Scientist: The target is the bacterial cobalamin (vitamin B12) biosynthesis protein CbiX.

Target sequence: METKKAVLIVSHGSRSKDAVAEFHQVVELVSSRYTSTEVKGAFMELSQPDIPTVVKELSESEVTDIAVIPYFLFMGNHIKLDIPKILEEQKALYPHLNFKFGRPIGFEPLLRDILIKRIEEVESK

Starting minibinder: GLMEKLREQMRIFFNVGMSADLAREFAMDLLDDAWEEMLEAAGGGLPEALYEELRAEAEEVFEEVRAEYQ

Predicted complex (target, then binder):
């Protein structure tokens, strides 16, 4: 009846505990920008929680609409094939959920300043 | 074949809530991947006109699928 929105940010996953922690910091940073929208992170593989785990949690809440945002630099098979397939399976399990699949990072002008900062760090040694 | 695989994947894109613009972009990138595989199998000698024909066919399939979701 009432629409309740959430965001699911998806990363590939990593066996590195540091990489996993960094991803969660990214999710927390994004989450801090929102007051009424849940922002959750999930991994496609290798790490917990995975996509099915988080979608199940959301399905058991009042959430009805999930924006899925791939935390990937470029469009690869994970984004084109694997994640859409997983979400289609989740839609079959939880028909009340409405997914919206967003664009990965890709070409993004905001990335320029990050790279310039990294270049300057190397050059200042 | 190729177009049947693309059609099924296009349906998945719409089923998971991609916009038409994003779904087209993903579908055509998958076509480009298939073309690269064909080029490697043929030793790089395939005509550009064949790619153009495949692209046009994929655009037609995309519009058919998009119409299913209106």
């Amino acid at each position: 009846m009432e629409t309740k929105k959430a965001v699911l940010i998806v990363s590939h996953g990593s066996r590195s505990k540091d990489a996993v922690a960094e991803f969660h910091q990214v999710v927390e940073l994004v989450s801090s920008r929102y007051t009424s929208t849940e922002v959750k992170g999930a991994f496609m593989e290798l790490s917990q929680p995975d996509i099915p785990t988080v979608v199940k949690e959301l399905s058991e809440s009042e959430v009805t609409d999930i924006a899925v945002i791939p935390y990937f630099l470029f469009m690869g098979n994970h984004i084109k094939l694997d994640i859409p397939k997983i979400l289609e399976e989740q839609k079959a399990l939880y028909p009340h959920l409405n997914f919206k699949f967003g664009r990965p990072i890709g070409f993004e002008p905001l990335l320029r300043d990050i790279l310039i900062k990294r270049i300057e760090e190397v050059e200042s040694k | 074949g190729l177009m049947e695989k693309l059609r099924e994947q296009m349906r998945i894109f719409f089923n998971v809530g991609m916009s038409a613009d994003l779904a087209r972009e993903f579908a055509m990138d998958l076509l480009d991947d298939a073309w690269e595989e064909m080029l490697e199998a043929a030793g790089g000698g395939l005509p550009e006109a064949l790619y153009e024909e495949l692209r046009a066919e994929a655009e037609e399939v995309f519009e058919e699928v998009r119409a299913e979701y209106q």

The structures and binding effects here are all model predictions, so experiments might show something different.

What are the binder edits E25D and L30D likely to do to binding?

Colleague: Likely diminish it greatly. Both sit in helix 2. The shorter D25 keeps the salt bridge to target R103 but loses target M75. L30 lies against target K80 and L81, whereas D30 only pairs with K80's charge, and binder Q9 loses its hydrogen bond to that lysine's backbone. The new salt bridge apparently cannot repay the lost packing.

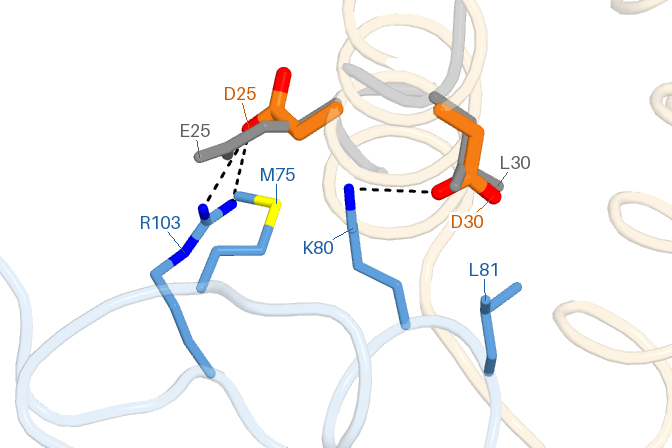
E25D and L30D near target M75, K80, L81 and R103, with old side chains gray, new ones orange and target residues blue. Each close-up shows one of several predicted models, with close polar atoms joined by dashes; a bond that most other predictions lack is treated as absent in the text.

Scientist: Can you tell me whether F13Y with F14Y helps or damages the interface?

Colleague: Binding likely holds about level, so neither is kept. In helix 1, Y13 preserves the ring's contacts with target K80 and P84 and adds a hydrogen bond to K80's backbone. Binder position 14 has no lasting contact either way.

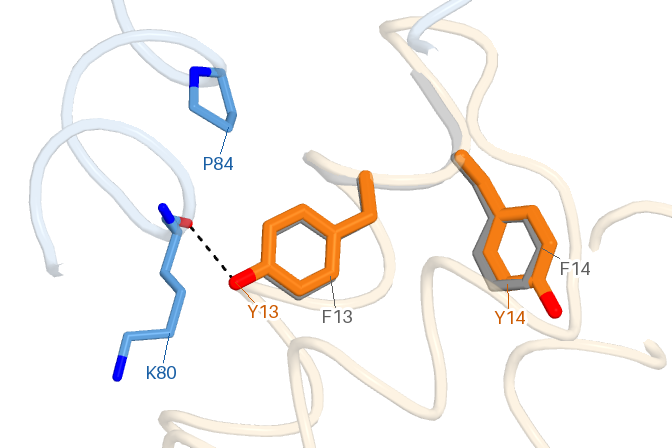
F13Y and F14Y with target K80 and P84.

Scientist: Summarise the binding consequence of G17V with F26Q.

Colleague: Greatly reduced binding is predicted. G17, in the binder's loop, makes a backbone hydrogen bond with target F101, while F26 in helix 2 nestles against target M75, I79, K80 and F101. The variant cannot be placed reliably on the target, so its contacts are unknown.

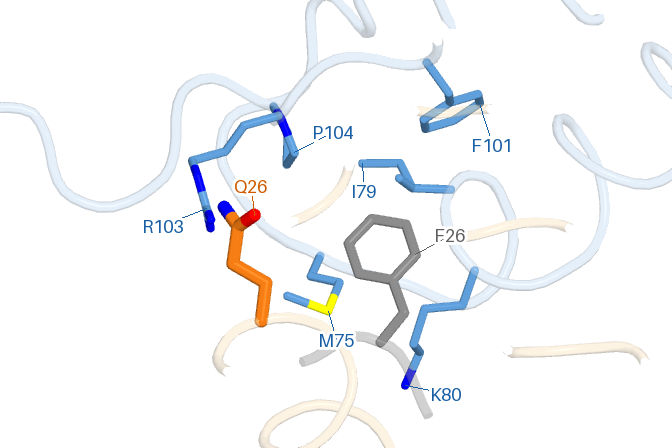
F26Q, with the variant laid onto the earlier design's pose, near target M75, I79, K80 and F101.

Scientist: Suppose I say I12Y would change recognition of the target. True?

Colleague: True, predicted recognition is badly impaired. I12 in helix 1 rests on target P84 and E88, and with tyrosine no trustworthy bound arrangement emerges. The ring may be too bulky against that target helix.

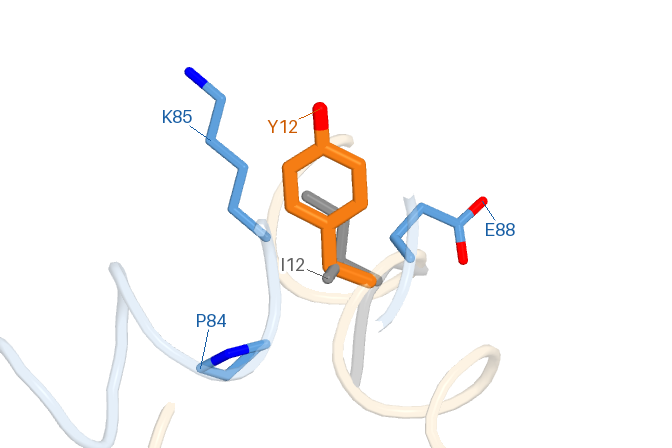
I12Y with target P84, K85 and E88.

Scientist: In what direction, if any, would F26Q alone move binding?

Colleague: Downward, by prediction. Q26 still reaches target M75 and K80 but loses I79 and F101, and binder D29 slips off target M75. A polar amide seems a poor substitute for a ring on this hydrophobic patch. The drop is smaller than with G17V included, suggesting that valine does harm of its own.

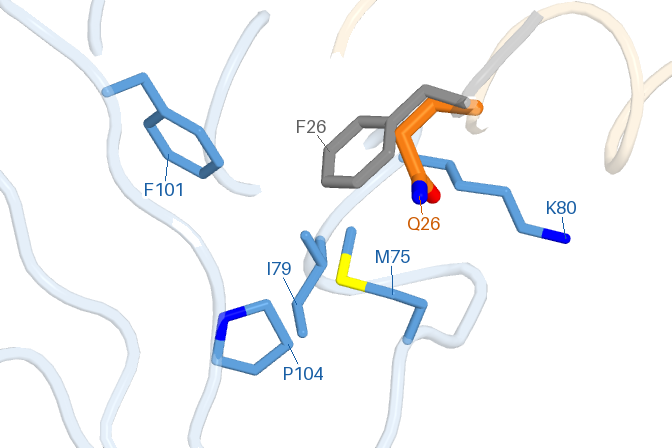
F26Q with target M75, I79, K80, F101 and P104.

Scientist: How would binding shift if the binder took on G17D and L30W?

Colleague: It would probably hardly shift, so the starting design stays. D17 trades the backbone bond to target F101 for contact with K100, and W30 keeps target L81 but not K80. Binder D33 gains a hydrogen bond to target N77, binder F13 moves from target K80 to L81, binder Q9 loses its hydrogen bond, and binder L22 leaves target G102. Gains and losses may cancel.

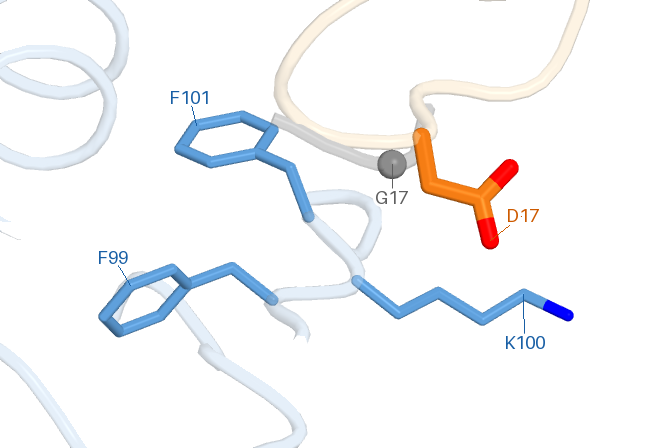
G17D with target F99, K100 and F101.

Scientist: What's L22H likely to do to binding?

Colleague: Likely diminish it. L22 in helix 2 covers target F101, G102 and R103. Histidine adds a hydrogen bond to R103 but lets go of F101, as do binder G17 and F26. Loosening the hold on that target residue probably outweighs the new bond.

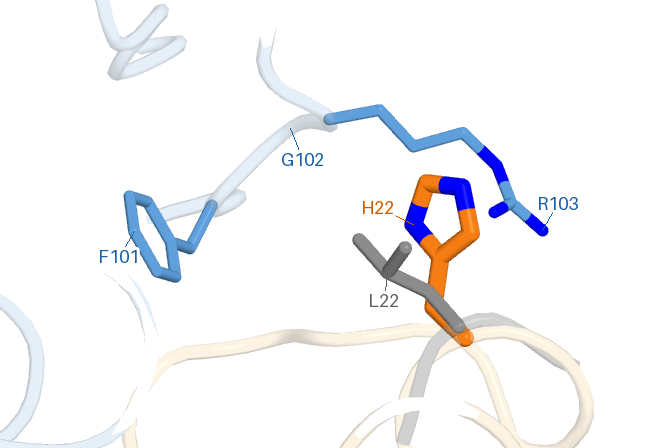
L22H with target F101, G102 and R103.

Scientist: Can you tell me whether F13Y with V16I helps or damages the interface?

Colleague: It likely benefits binding, and this becomes the best design so far. Y13 again hydrogen-bonds to the backbone of target K80. I16 in helix 1 touches target P84, L87, E88 and F101 as valine does, perhaps filling the space better with its extra carbon. The earlier level result with F13Y points toward V16I, but neither edit appears alone.

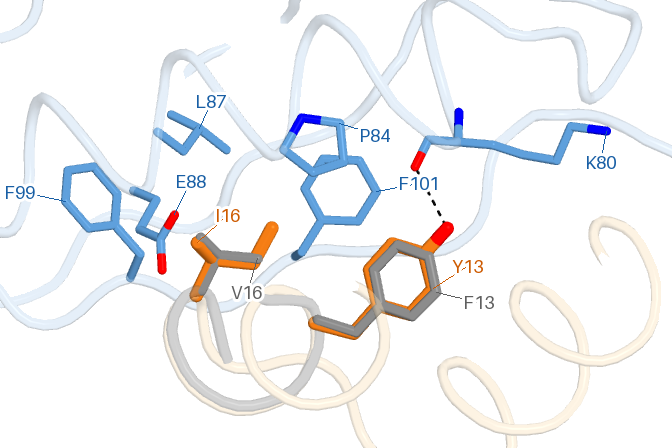
F13Y and V16I with target K80, P84, L87, E88 and F101.

Scientist: Summarise the consequence of adding Y13A and N15R to that design.

Colleague: Sharply reduced predicted binding. In helix 1, R15 turns a hydrogen bond with target E88 into a salt bridge, but A13 loses target K80 and P84. Binder Q9's hydrogen bond also goes, and binder E8 comes near the like-charged target E88. Removing the ring plausibly costs more than the charge pair returns.

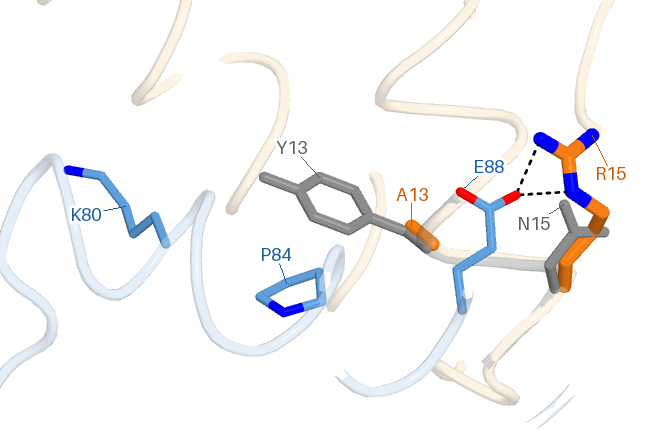
Y13A and N15R with target K80, P84 and E88.

Scientist: L22I would change recognition of the target. True?

Colleague: True, recognition is expected to suffer. I22 retains only target R103, losing F101 and G102, and binder G17's backbone bond to target F101 disappears. Isoleucine is as greasy as leucine but branches nearer the backbone, so shape seems to matter here.

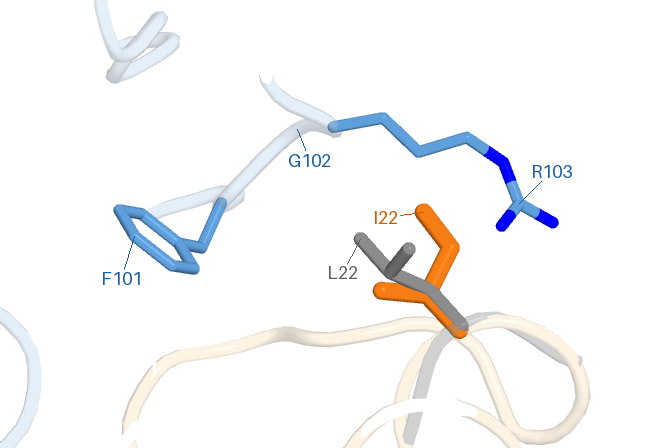
L22I with target F101, G102 and R103.

Scientist: In what direction, if any, would D29T with L30E move binding?

Colleague: Likely downward. In helix 2, T29 still leans on target M75 and K80 but gives up the salt bridge to K80. E30 only grazes target K80 and L81. As with D30, a carboxylate may poorly replace leucine's packing, though either edit could contribute.

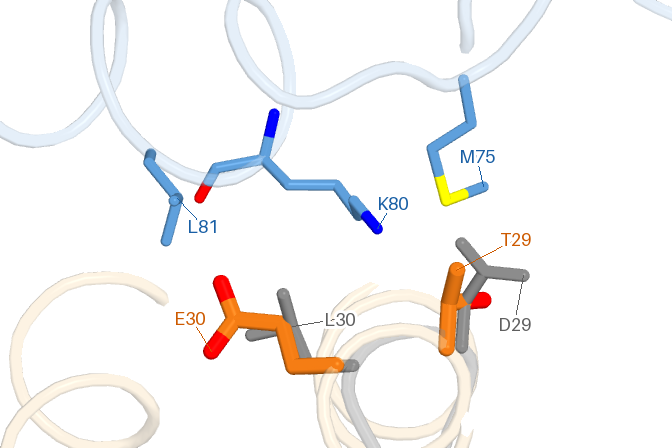
D29T and L30E with target M75, K80 and L81.

Scientist: How would binding shift with Y13E and L22R?

Colleague: It would likely weaken severely, and no dependable placement is found. Both edits put charges where the binder covers largely nonpolar surface, around target P84 and F101, which may be the reason.

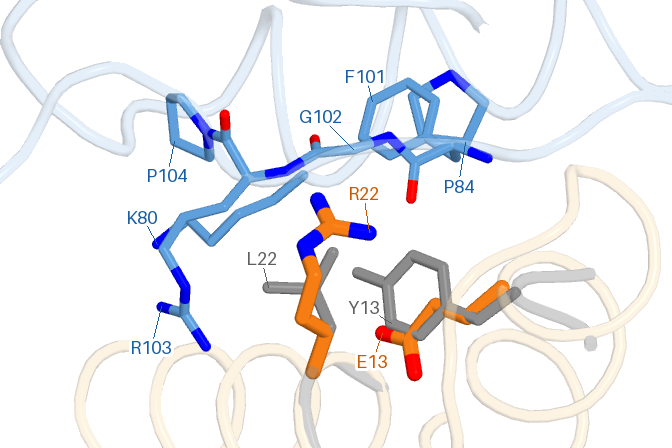
Y13E and L22R laid onto the earlier design's pose, with target K80, P84, F101 and R103.

Scientist: What's D29S likely to do to binding?

Colleague: Likely enhance it, so it joins F13Y and V16I in the best design so far. S29 hydrogen-bonds to target K80, replacing aspartate's salt bridge there and its packing against target M75 and K80. Those contacts don't explain the gain, but the salt bridge is evidently dispensable.

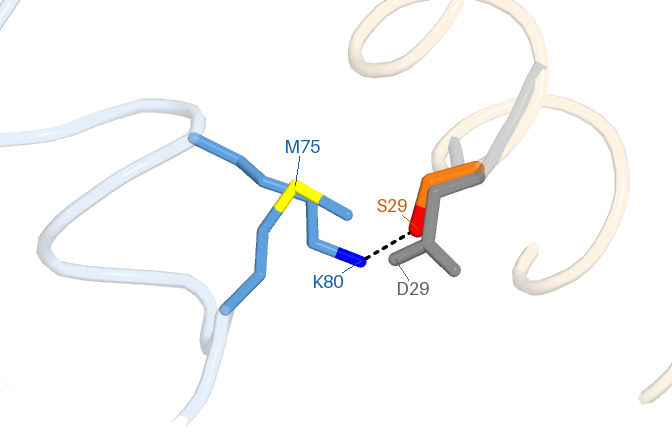
D29S with target M75 and K80.

Scientist: Can you tell me whether Y13E with I16D helps or damages the interface?

Colleague: Binding likely suffers heavily, and the binder's position becomes uncertain. The edits remove the ring lying on target K80 and P84 and the hydrocarbon touching target L87 and F101. Burying carboxylates is costly, and target E88 may also repel binder D16.

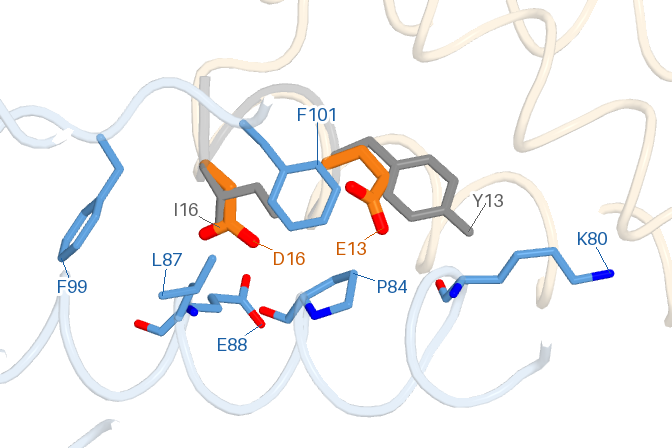
Y13E and I16D laid onto the earlier design's pose, with target K80, P84, L87, E88 and F101.

Scientist: Summarise the binding consequence of Y69N.

Colleague: Essentially unaltered in the prediction, and the edit is left behind. Neither side chain at this helix 3 position engages the target steadily. Binder N15 loses its hydrogen bond to target E88, which suggests that bond matters little.

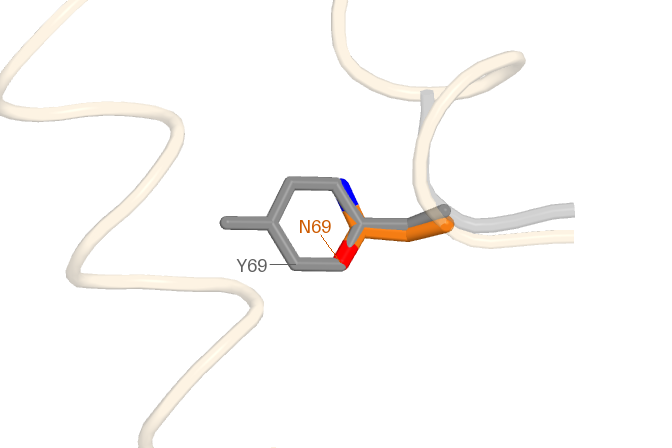
Y69N, with no target residue close enough to draw.

Scientist: I16Q would change recognition of the target. True?

Colleague: True, modelled recognition falls steeply. Q16 keeps target L87 and hydrogen-bonds to target E88 and, backbone to backbone, F101. However, it no longer packs against P84, E88 or F101, and binder Q9 and G17 lose their hydrogen bonds. Even with some added contact from helix 2, polar bonds apparently cannot replace the hydrophobic fit.

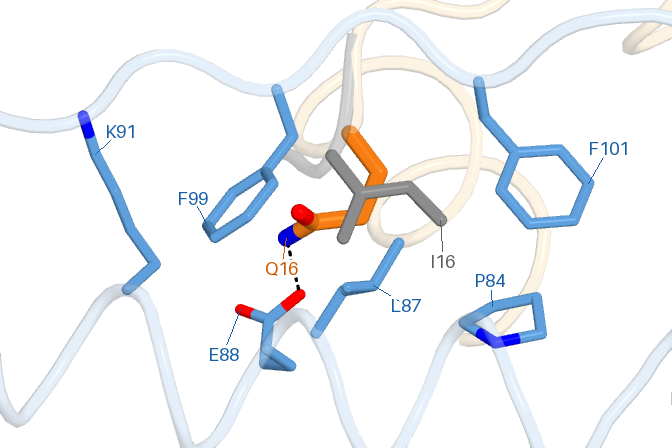
I16Q with target P84, L87, E88 and F101.

Scientist: In what direction, if any, would L50D move binding?

Colleague: It probably stays put, and the edit isn't carried forward. This helix 3 position makes no persistent target contact as leucine or aspartate.

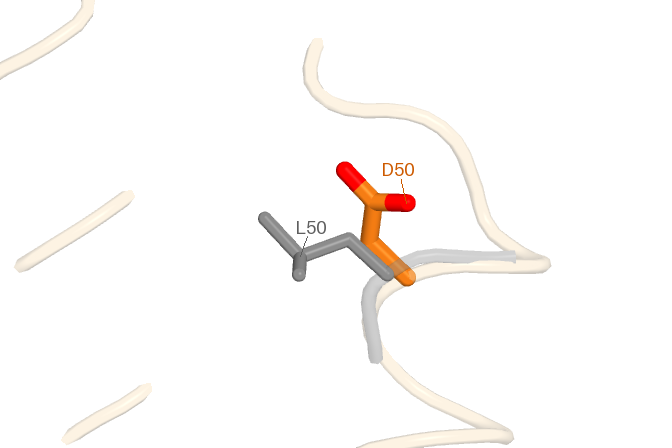
L50D, with no target residue close enough to draw.

Scientist: How would binding shift if the binder took on Y13Q?

Colleague: It would likely weaken. Q13 keeps neither tyrosine's packing against target K80 and P84 nor its hydrogen bond. Binder Q9 also loses its bond to target K80, and binder F26 its contact with target P104. Glutamine can donate hydrogen bonds too, so the missing ring is the likely problem.

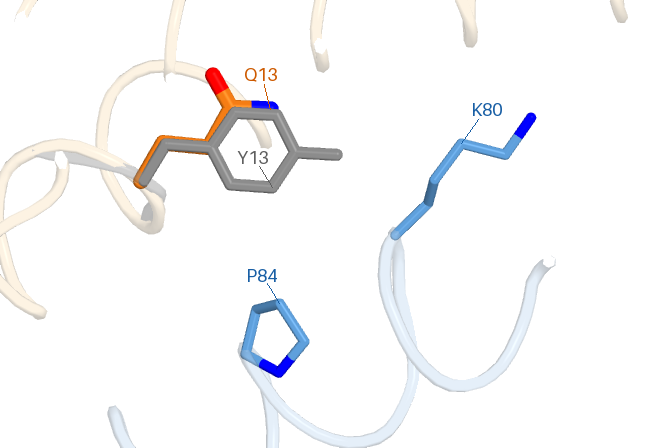
Y13Q with target K80 and P84.

Scientist: Which design comes out best overall?

Colleague: The one carrying F13Y, V16I and D29S. It is predicted to bind far better than the starting design, with a confidently modelled interface.

Final sequence: GLMEKLREQMRIYFNIGMSADLAREFAMSLLDDAWEEMLEAAGGGLPEALYEELRAEAEEVFEEVRAEYQ

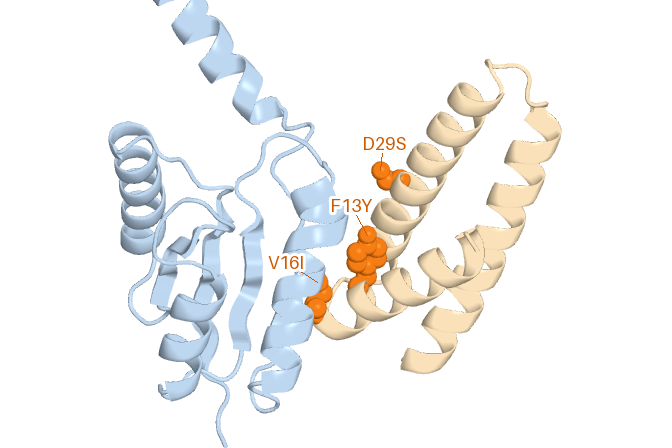
The whole final complex, with the target pale blue, the binder pale orange and side chains that differ from the start as orange spheres.

Scientist: What does this target want from a binder?

Colleague: The predictions favor closely fitted nonpolar side chains over the target's I79 to E88 helical stretch and neighbouring F101. On the binder, that means isoleucine at 12 and 16, an aromatic ring at 13, leucine at 22 and phenylalanine at 26. Position 30 suits a hydrophobic residue against target L81, with leucine retained and tryptophan tolerated alongside G17D. Glycine at 17 supplies a backbone bond to target F101, though that same variant manages without it.

Around this core, the favored design has serine at 29 and D33 meeting target K80, and E25 pairing with target R103. Binder positions 50 and 69 tolerate the edits tried. The predictions argue against tyrosine's bulk at 12, isoleucine or histidine at 22, and small, charged or amide replacements in the core, even when they offer a new hydrogen bond or salt bridge.